# Fitting a nanobody to a strand-rich surface of cellulose synthase

A surface made largely of β-strands poses a mixed chemical problem: its backbone and polar side chains need hydrogen-bond partners once buried, while its nonpolar groups need close packing. Here a 126-residue nanobody faces such a site on a gammaproteobacterial cellulose synthase, possibly a single domain of it. All structures and outcomes below are computed predictions, not measurements.

Target sequence: MATGATLYVFRIDLADQDRNLYGSHSLKVARHPSETAERMVARVLAWCLHADEQLSFGKGLSNPEEADLWLHDDGGDVVHWIEVGEPEPERLKKAARQGRKVSVLGYLRSQPVWWQKQGAAIRQLKDVTVQQVPWEVIQQLASDLPRQVSWQVMISEGMFYITQADGETIECPIETLHD

Starting nanobody: QVQLVESGGGLVQAGGSLRLSCAVSGRIFSDLDMGWFRQAPGKEREFVAGIGALFGSKYVADSAKGRFTISRDNAKNSVYLQMDSLKPEDTALYYCAANDVNEGGTYFKGQPADYWGQGTQVTVSS

Here is the predicted structure of the unmutated complex.
């Protein structure tokens, strides 16, 4: 456990109908003092979107050589590098050289401005996908999070459907900006 | 140490019904995603239905939708597959399968489950 991090446990029932992939998982997610609850939620949604037996969270320390999430093959090589937020094009260029596939999940209110400024450079990169989710939904999911969180997550036709402990379902569109 | 024991298979006429059962021991049943798979002779093993440990969410393969229903009884450490409107193409060896939600991300889709039963034969005659 990294120094100063708070440990959250996300118990996720995932039904990804777009990939025909189903399973239940207990995720231990470290949240560092500098990380917002919204960013932690975005990392968990990115995990759901790209779920794989060998997908892992990065260690969460400030390390330019670490993805937010990444997938290693059996030989230990990174085959999928995943960023949440608004990474600089130079970071994505480096990730694409070190990995085979790069995905970005944007969640911040500033994303249209970021994409207007950086989108041309990012579209020149090979094997980079950029998607986003609405800030308002992220804020709602991140509000007053307990240390133990239980969500049912369905992914269907480019939408998250997230059912929280109170039984109400939140719809969260996944918009593809570039692939 | 985990044991999955299927029962309820047999011979049935087309249009008939069967109920398969799978009794589980050696693990905390409430931590297990449970599923049913089947394998016809000369074919790959395929997913039939699954039921989640955490919320009891049910998933049924397209070939079985509307005809098969999965359920679980945590008090009896058992999972069931109710098969209605059976067709000759449902003839197969049916396997109970389990994944422990605490042992990492194994999924019910074309991927092997962590734990398997020995199977029970279902034969549907025309």
């Amino acid at each position: 456990m990294a120094t100063g991090a708070t440990l959250y446990v996300f118990r996720i029932d995932l039904a990804d109908q777009d990939r025909n992939l189903y399973g239940s998982h207990s995720l231990k997610v470290a949240r560092h003092p500098s990380e917002t609850a919204e960013r932690m939620v975005a990392r968990v949604l990115a995990w759901c979107l790209h779920a794989d037996e060998q997908l892992s969270f990065g260690k969460g320390l400030s390390n330019p050589e670490e993805a937010d999430l990444w997938l290693h093959d059996d030989g230990g090589d990174v085959v999928h590098w995943i960023e949440v937020g608004e990474p600089e094009p130079e970071r994505l260029k480096k990730a694409a050289r070190q990995g085979r596939k790069v995905s970005v999940l944007g969640y911040l209110r500033s994303q249209p401005v970021w994409w207007q400024k950086q989108g041309a450079a990012i579209r020149q990169l090979k094997d980079v996908t950029v998607q986003q989710v609405p800030w308002e939904v992220i804020q709602q999911l991140a509000s007053d999070l307990p240390r133990q969180v239980s969500w049912q997550v369905m992914i269907s036709e480019g939408m998250f459907y997230i059912t929280q402990a109170d039984g109400e379902t939140i719809e969260c569109p996944i918009e593809t900006l570039h692939d | 140490q985990v044991q999955l024991v299927e029962s309820g298979g047999g011979l049935v006429q087309a249009g008939g019904s069967l109920r398969l059962s799978c009794a589980v021991s050696g693990r905390i049943f409430s931590d297990l995603d449970m599923g049913w798979f089947r394998q016809a002779p000369g074919k790959e093993r395929e997913f039939v239905a699954g039921i989640g440990a955490l919320f009891g969410s049910k998933y049924v393969a397209d070939s079985a939708k509307g005809r098969f229903t999965i359920s679980r009884d945590n008090a009896k450490n058992s999972v069931y597959l109710q098969m209605d409107s059976l067709k000759p193409e449902d003839t197969a060896l049916y396997y109970c399968a389990a994944n422990d939600v605490n042992e990492g991300g194994t999924y019910f889709k074309g991927q092997p489950a962590d734990y398997w039963g020995q199977g029970t034969q279902v034969t549907v005659s025309s």

Numbering is sequential along each chain, rather than by an antibody scheme. Each mutant is made from the best design so far.

## The CDR2 and CDR3 footholds

The first replacement, S57T, alters a CDR2 serine that hydrogen-bonds to target D13 and Q152. Carrying it, the binder is predicted to interact far more weakly than the starting design. No reliable complex emerges; the added methyl may crowd this polar junction in the starting loop.

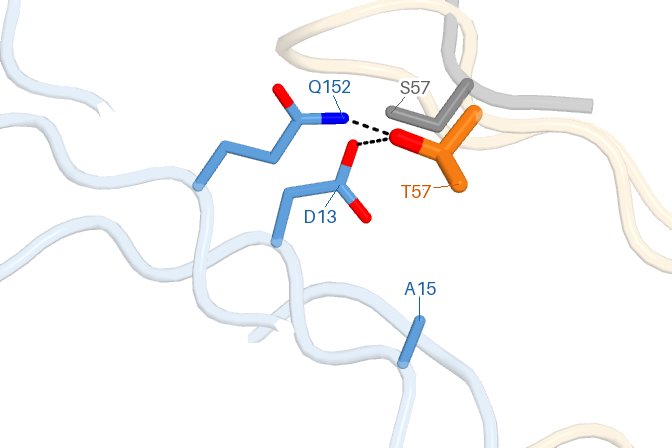
S57T beside target D13 and Q152, with the old side chain gray, the new one orange and target residues blue. In every panel, a dashed line is a polar contact in that particular model; the text follows the consensus of the predictions, so the two can differ.

F55L/K109H changes a CDR2 ring lying against target D13 and S150–Q152, and a CDR3 lysine against target N20 and L21. Once both are in the sequence, predicted affinity is much lower. The binder cannot be placed with confidence, and either the lost ring or the shorter residue at 109 could be responsible.

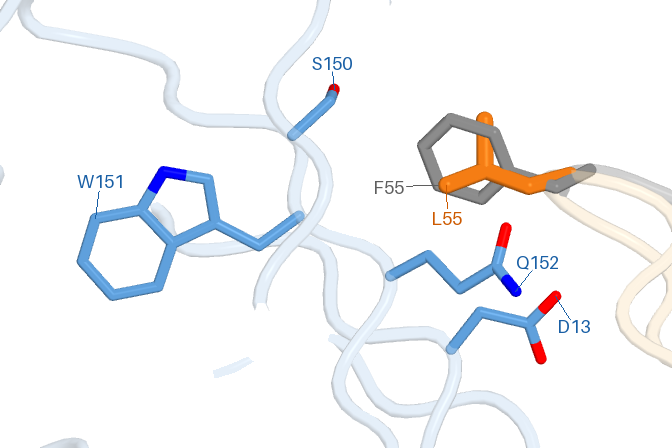
F55L beside target D13, S150, W151 and Q152.

F55L/Y107I/K109L alters the same two positions and binder Y107, which contacts target L21, Y22 and A51 and hydrogen-bonds to H25. With these replacements, the binder is expected to hold the target far less firmly. Its placement is uncertain, perhaps because branched aliphatic groups substitute poorly for flat rings.

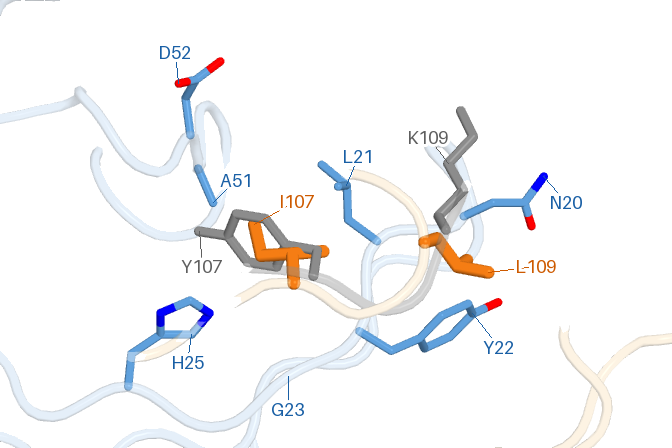
Y107I/K109L near target N20, L21, Y22 and H25.

G104F/K109R replaces a glycine that grazes target H25, along with the lysine beside target N20 and L21. Predicted binding afterwards is greatly reduced. No dependable structure explains this, but keeping the positive charge at 109 is not sufficient here.

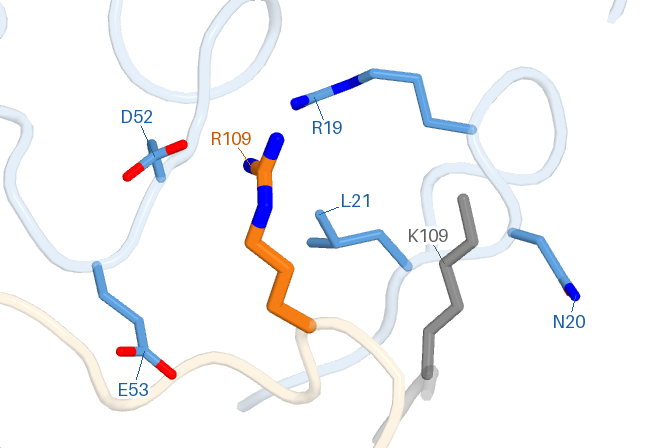
K109R, laid onto the earlier design's pose, near target N20, L21 and E53.

## Along the target strands

V101I enlarges a CDR3 valine resting against target S24. This mutant is computed to bind more strongly and becomes the best design so far. Binder I101 spans target S24, H25 and S26 and forms a backbone hydrogen bond with S26. The extra carbon probably improves packing and settles the loop against the strand.

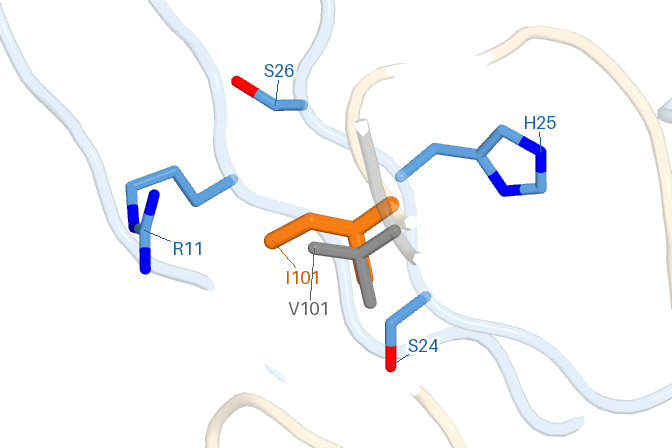
V101I beside target S24, H25 and S26.

In Y59V/N102Y/Y107H, binder Y59 initially bonds to target D13 and contacts A15 and Y22, binder N102 skims target S26, and binder Y107 lies against target L21–G23, H25, A51 and D52. The mutant is expected to bind less avidly and is dropped. The pose shifts: V59 meets target A15, Q17 and N20, while Y102 and H107 make only glancing contact. Losing the packing at 107 and the bonds from binder positions 57 and 59 to target D13 plausibly contributes.

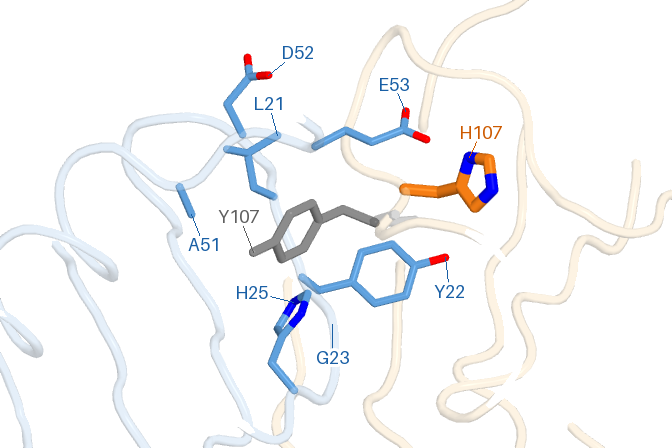
Y107H near target Y22, H25 and E53.

L54I/T106S changes a leucine against target R11–D13 and S24, and a threonine just reaching target H25 and E53. Carrying both, the binder forms a stronger predicted interaction, and the pair is kept. I54 retains most of the leucine's contacts, S106 hydrogen-bonds to target E53, and binder F108 gains packing against target Y22. The hydroxyl–carboxylate bond may help, although neither replacement is tested alone.

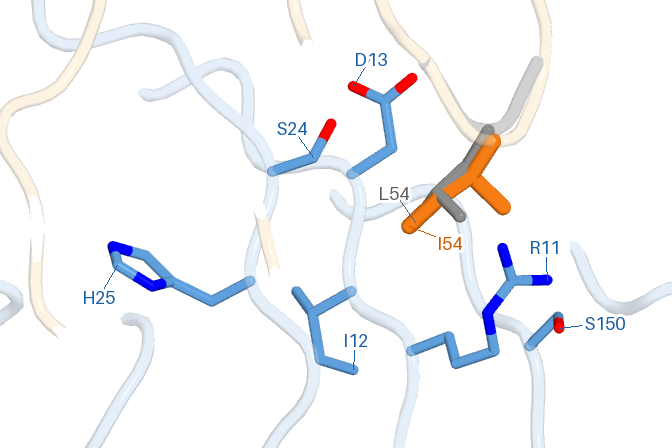
L54I beside target R11, I12, D13 and S24.

## The S150–Q152 strand and the loop flanks

F55W/I101V/K109W alters the ring against target D13 and S150–Q152, the isoleucine along target S24–S26, and a lysine now bonded to target N20. Once these are introduced, modelled affinity is much lower. W55 gains contacts and hydrogen bonds, but the N20 bond disappears, V101 covers less of the strand, and binder Y107 leaves target L21 and Y22. The CDR3 losses may outweigh the CDR2 gains.

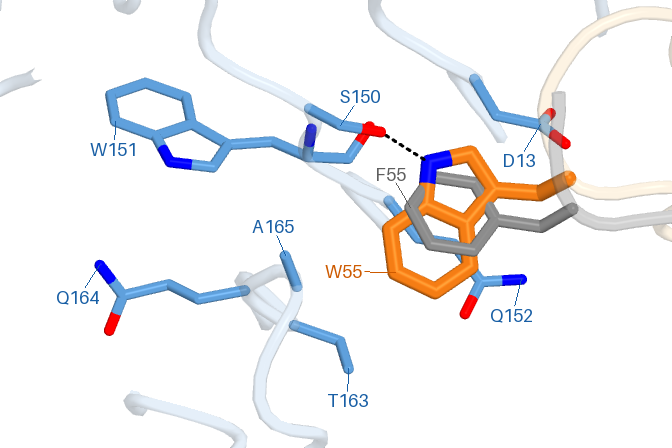
F55W beside target S150, W151, Q152 and Q164.

F55Q/Y107N puts amides in place of the rings against target S150–Q152 and around target Y22 and H25. With them, the binder is predicted to grip far less firmly. No trustworthy arrangement results; amides offer less nonpolar surface and are costlier to remove from water, which may explain it.

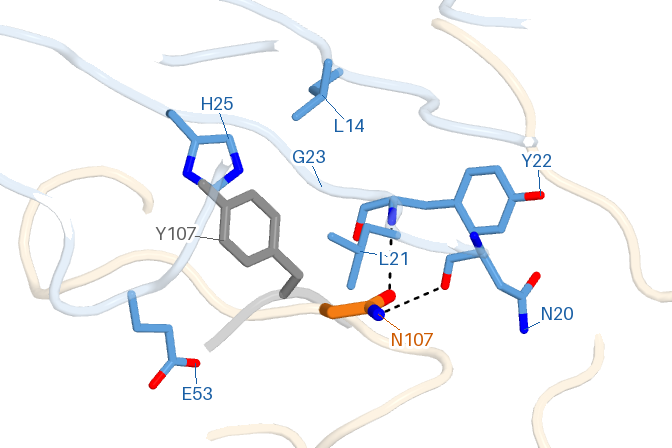
Y107N near target L21, Y22, G23 and H25.

F55S/G104S/G105E replaces the same phenylalanine and two glycines that brush target H25, with G105 also near target E53. Computed binding after this change is sharply reduced. The binding geometry is unresolved, leaving lost ring packing, restricted loop flexibility and repulsion from E53 as possible causes.

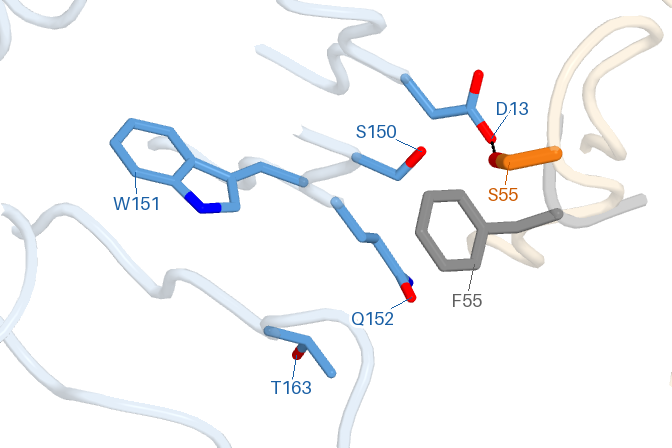
F55S beside target D13, S150, W151 and Q152.

D33E/F55W/G104P changes a CDR1 aspartate hydrogen-bonded to target S24, the ring against target S150–Q152, and the glycine near target H25. This mutant is predicted to bind about as strongly as the best design so far and is not retained. E33 keeps a bond to the S24 backbone, W55 bonds to target S150 and the W151 backbone, and P104 makes no lasting contact. New CDR2 backbone bonds may offset bonds lost by binder Y59 and N102. Tryptophan at 55 thus appears tolerable in this setting.

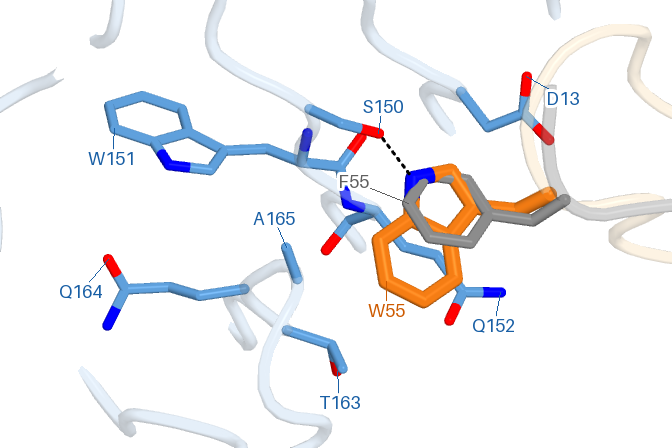
F55W beside target D13, S150–Q152 and T163–A165.

## The surface around target Y22

D33S/S57T/Y107F alters three hydrogen-bonding side chains: D33 bonds to target S24, S57 to target D13 and Q152, and Y107 to target H25. The mutant is expected to bind more avidly, and all three replacements carry forward. S33 scarcely reaches S24, T57 keeps both partners and adds packing, and F107 lies against target Y22, pairing with its backbone. The CDR2 backbone also gains bonds to target D13 and S24, although binder Y59 and N102 lose bonds. Since S57T alone was strongly disfavored, its effect seems to depend on the surrounding sequence.

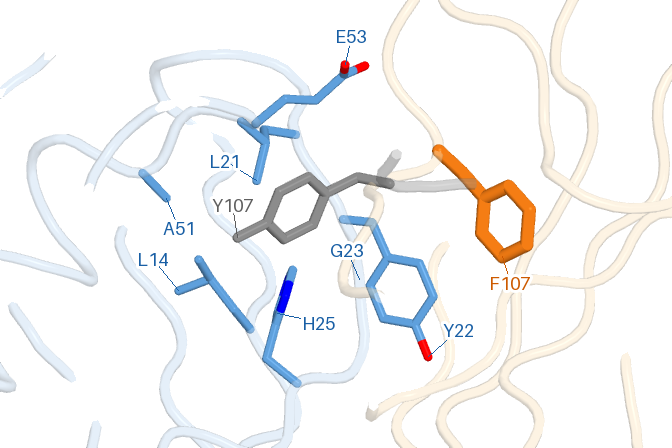
Y107F near target L21, Y22, G23 and H25.

G52F/G105Y/P112S replaces a glycine whose backbone bonds to target Y22, another skimming target Y22–H25, and a proline without persistent contact. Carrying these, the binder forms a stronger predicted interaction and becomes the best design so far. F52 covers target D13–A15, Y22 and G23, while Y105 leans against target E53 and S112 hydrogen-bonds to it. Filling unused space probably compensates for lost CDR2 backbone bonds to D13, though the credit cannot be divided.

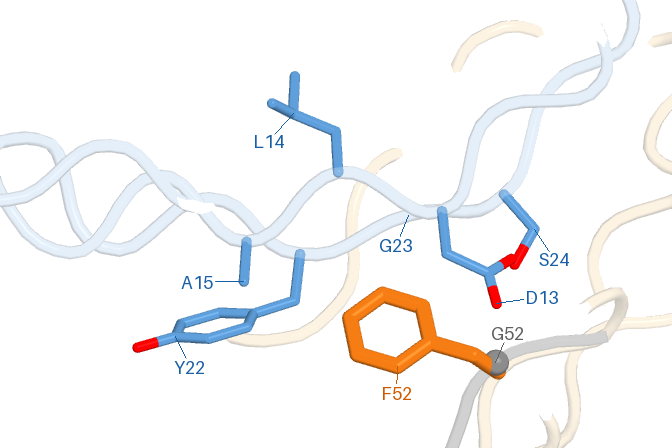
G52F beside target D13, L14, A15, Y22 and G23.

Y59V/I101Y/F107S changes the tyrosine against target Y22, the isoleucine along target S24–S26, and a phenylalanine now nestled among target L14, L21–G23, H25, W47, A51 and D52. Once they are in place, predicted affinity is far lower. V59 still meets Y22 and Y101 bonds to target R11, but the backbone bond to S26 is gone and S107 hardly reaches the target. Vacating the largely nonpolar pocket around position 107 is a likely cost.

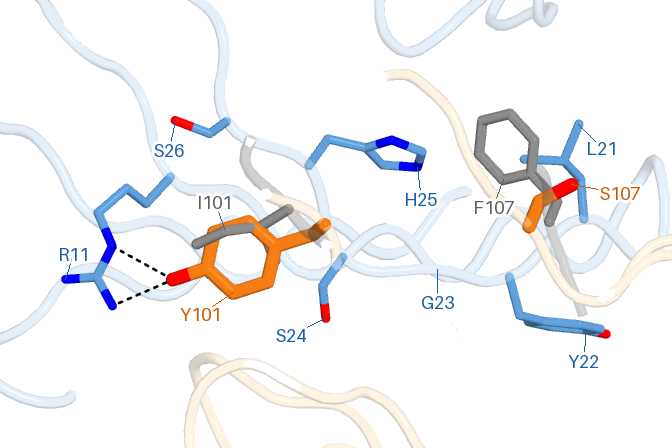
F107S/I101Y near target R11, Y22, S24, H25 and S26.

F52H/A53S/F107H replaces both rings adjoining target Y22 and G23, plus an alanine whose backbone bonds to target S24. With these changes, the modelled binder holds the target much less firmly. It finds no well-defined position, possibly because the smaller, more polar histidines suit these packing sites poorly.

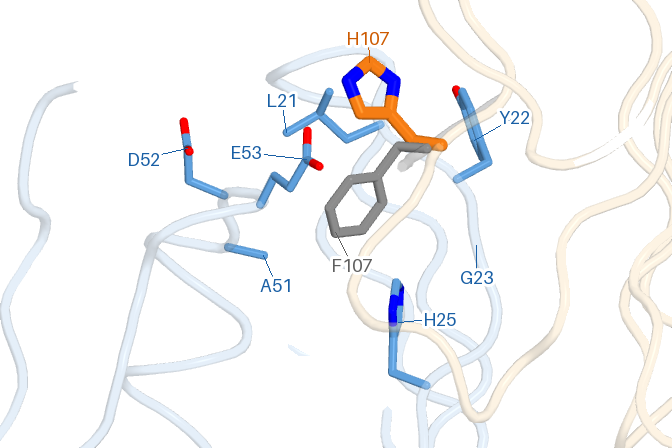
F107H near target L21, Y22, H25 and A51.

F52Y/F107G adds a hydroxyl to the ring over target D13–A15 and removes the side chain reaching target L14 and W47. Predicted binding afterwards is greatly reduced. Y52 bonds to the L14 backbone but leaves target A15 and Y22, G107 makes only faint contact, and binder S112 loses its bond to target E53. The new hydrogen bond apparently cannot repay the lost packing.

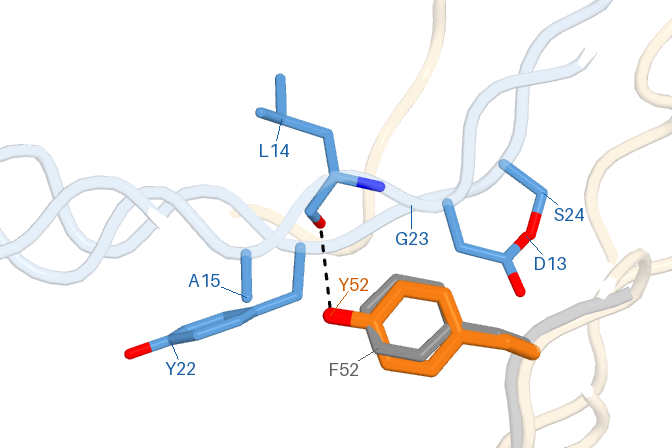
F52Y beside target D13, L14, A15 and G23.

## The assembled interface

The best design overall carries D33S/G52F/L54I/S57T/V101I/G105Y/T106S/Y107F/P112S. It is predicted to bind far more strongly than the starting nanobody, through a confidently modelled interface.

Final sequence: QVQLVESGGGLVQAGGSLRLSCAVSGRIFSDLSMGWFRQAPGKEREFVAGIFAIFGTKYVADSAKGRFTISRDNAKNSVYLQMDSLKPEDTALYYCAANDINEGYSFFKGQSADYWGQGTQVTVSS

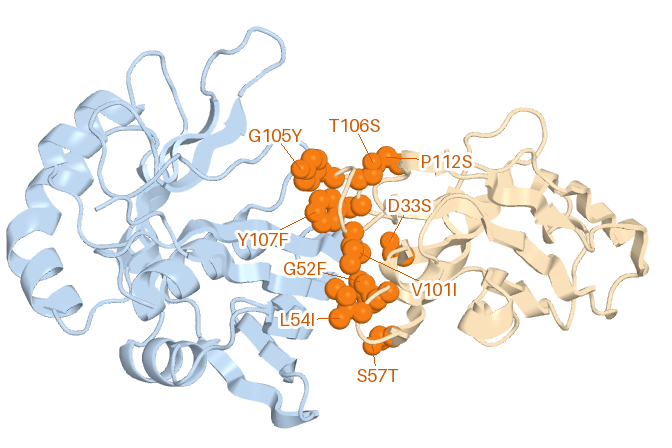
The final complex, with the target pale blue, the binder pale orange and side chains that differ from the start as orange spheres.

The predictions favor aromatic packing from three binder positions: F52 over target L14, A15 and Y22, F55 against target S150–Q152, and F107 in the pocket lined by target L21, W47 and A51. Isoleucines suit binder positions 54 and 101, with 101 the only gain isolated to one replacement, and tyrosines at 59 and 105 add packing. Polar support comes from binder T57 to target Q152, binder S112 to target E53, and the binder's backbone to target D13, Y22, S24 and S26.

The predictions disfavor small, aliphatic or strongly polar replacements for the rings at 55 and 107. Every mutant altering binder K109 also fares much worse, although the final contacts do not explain why. Both cautions rest on combined replacements, so they are inferences about individual positions.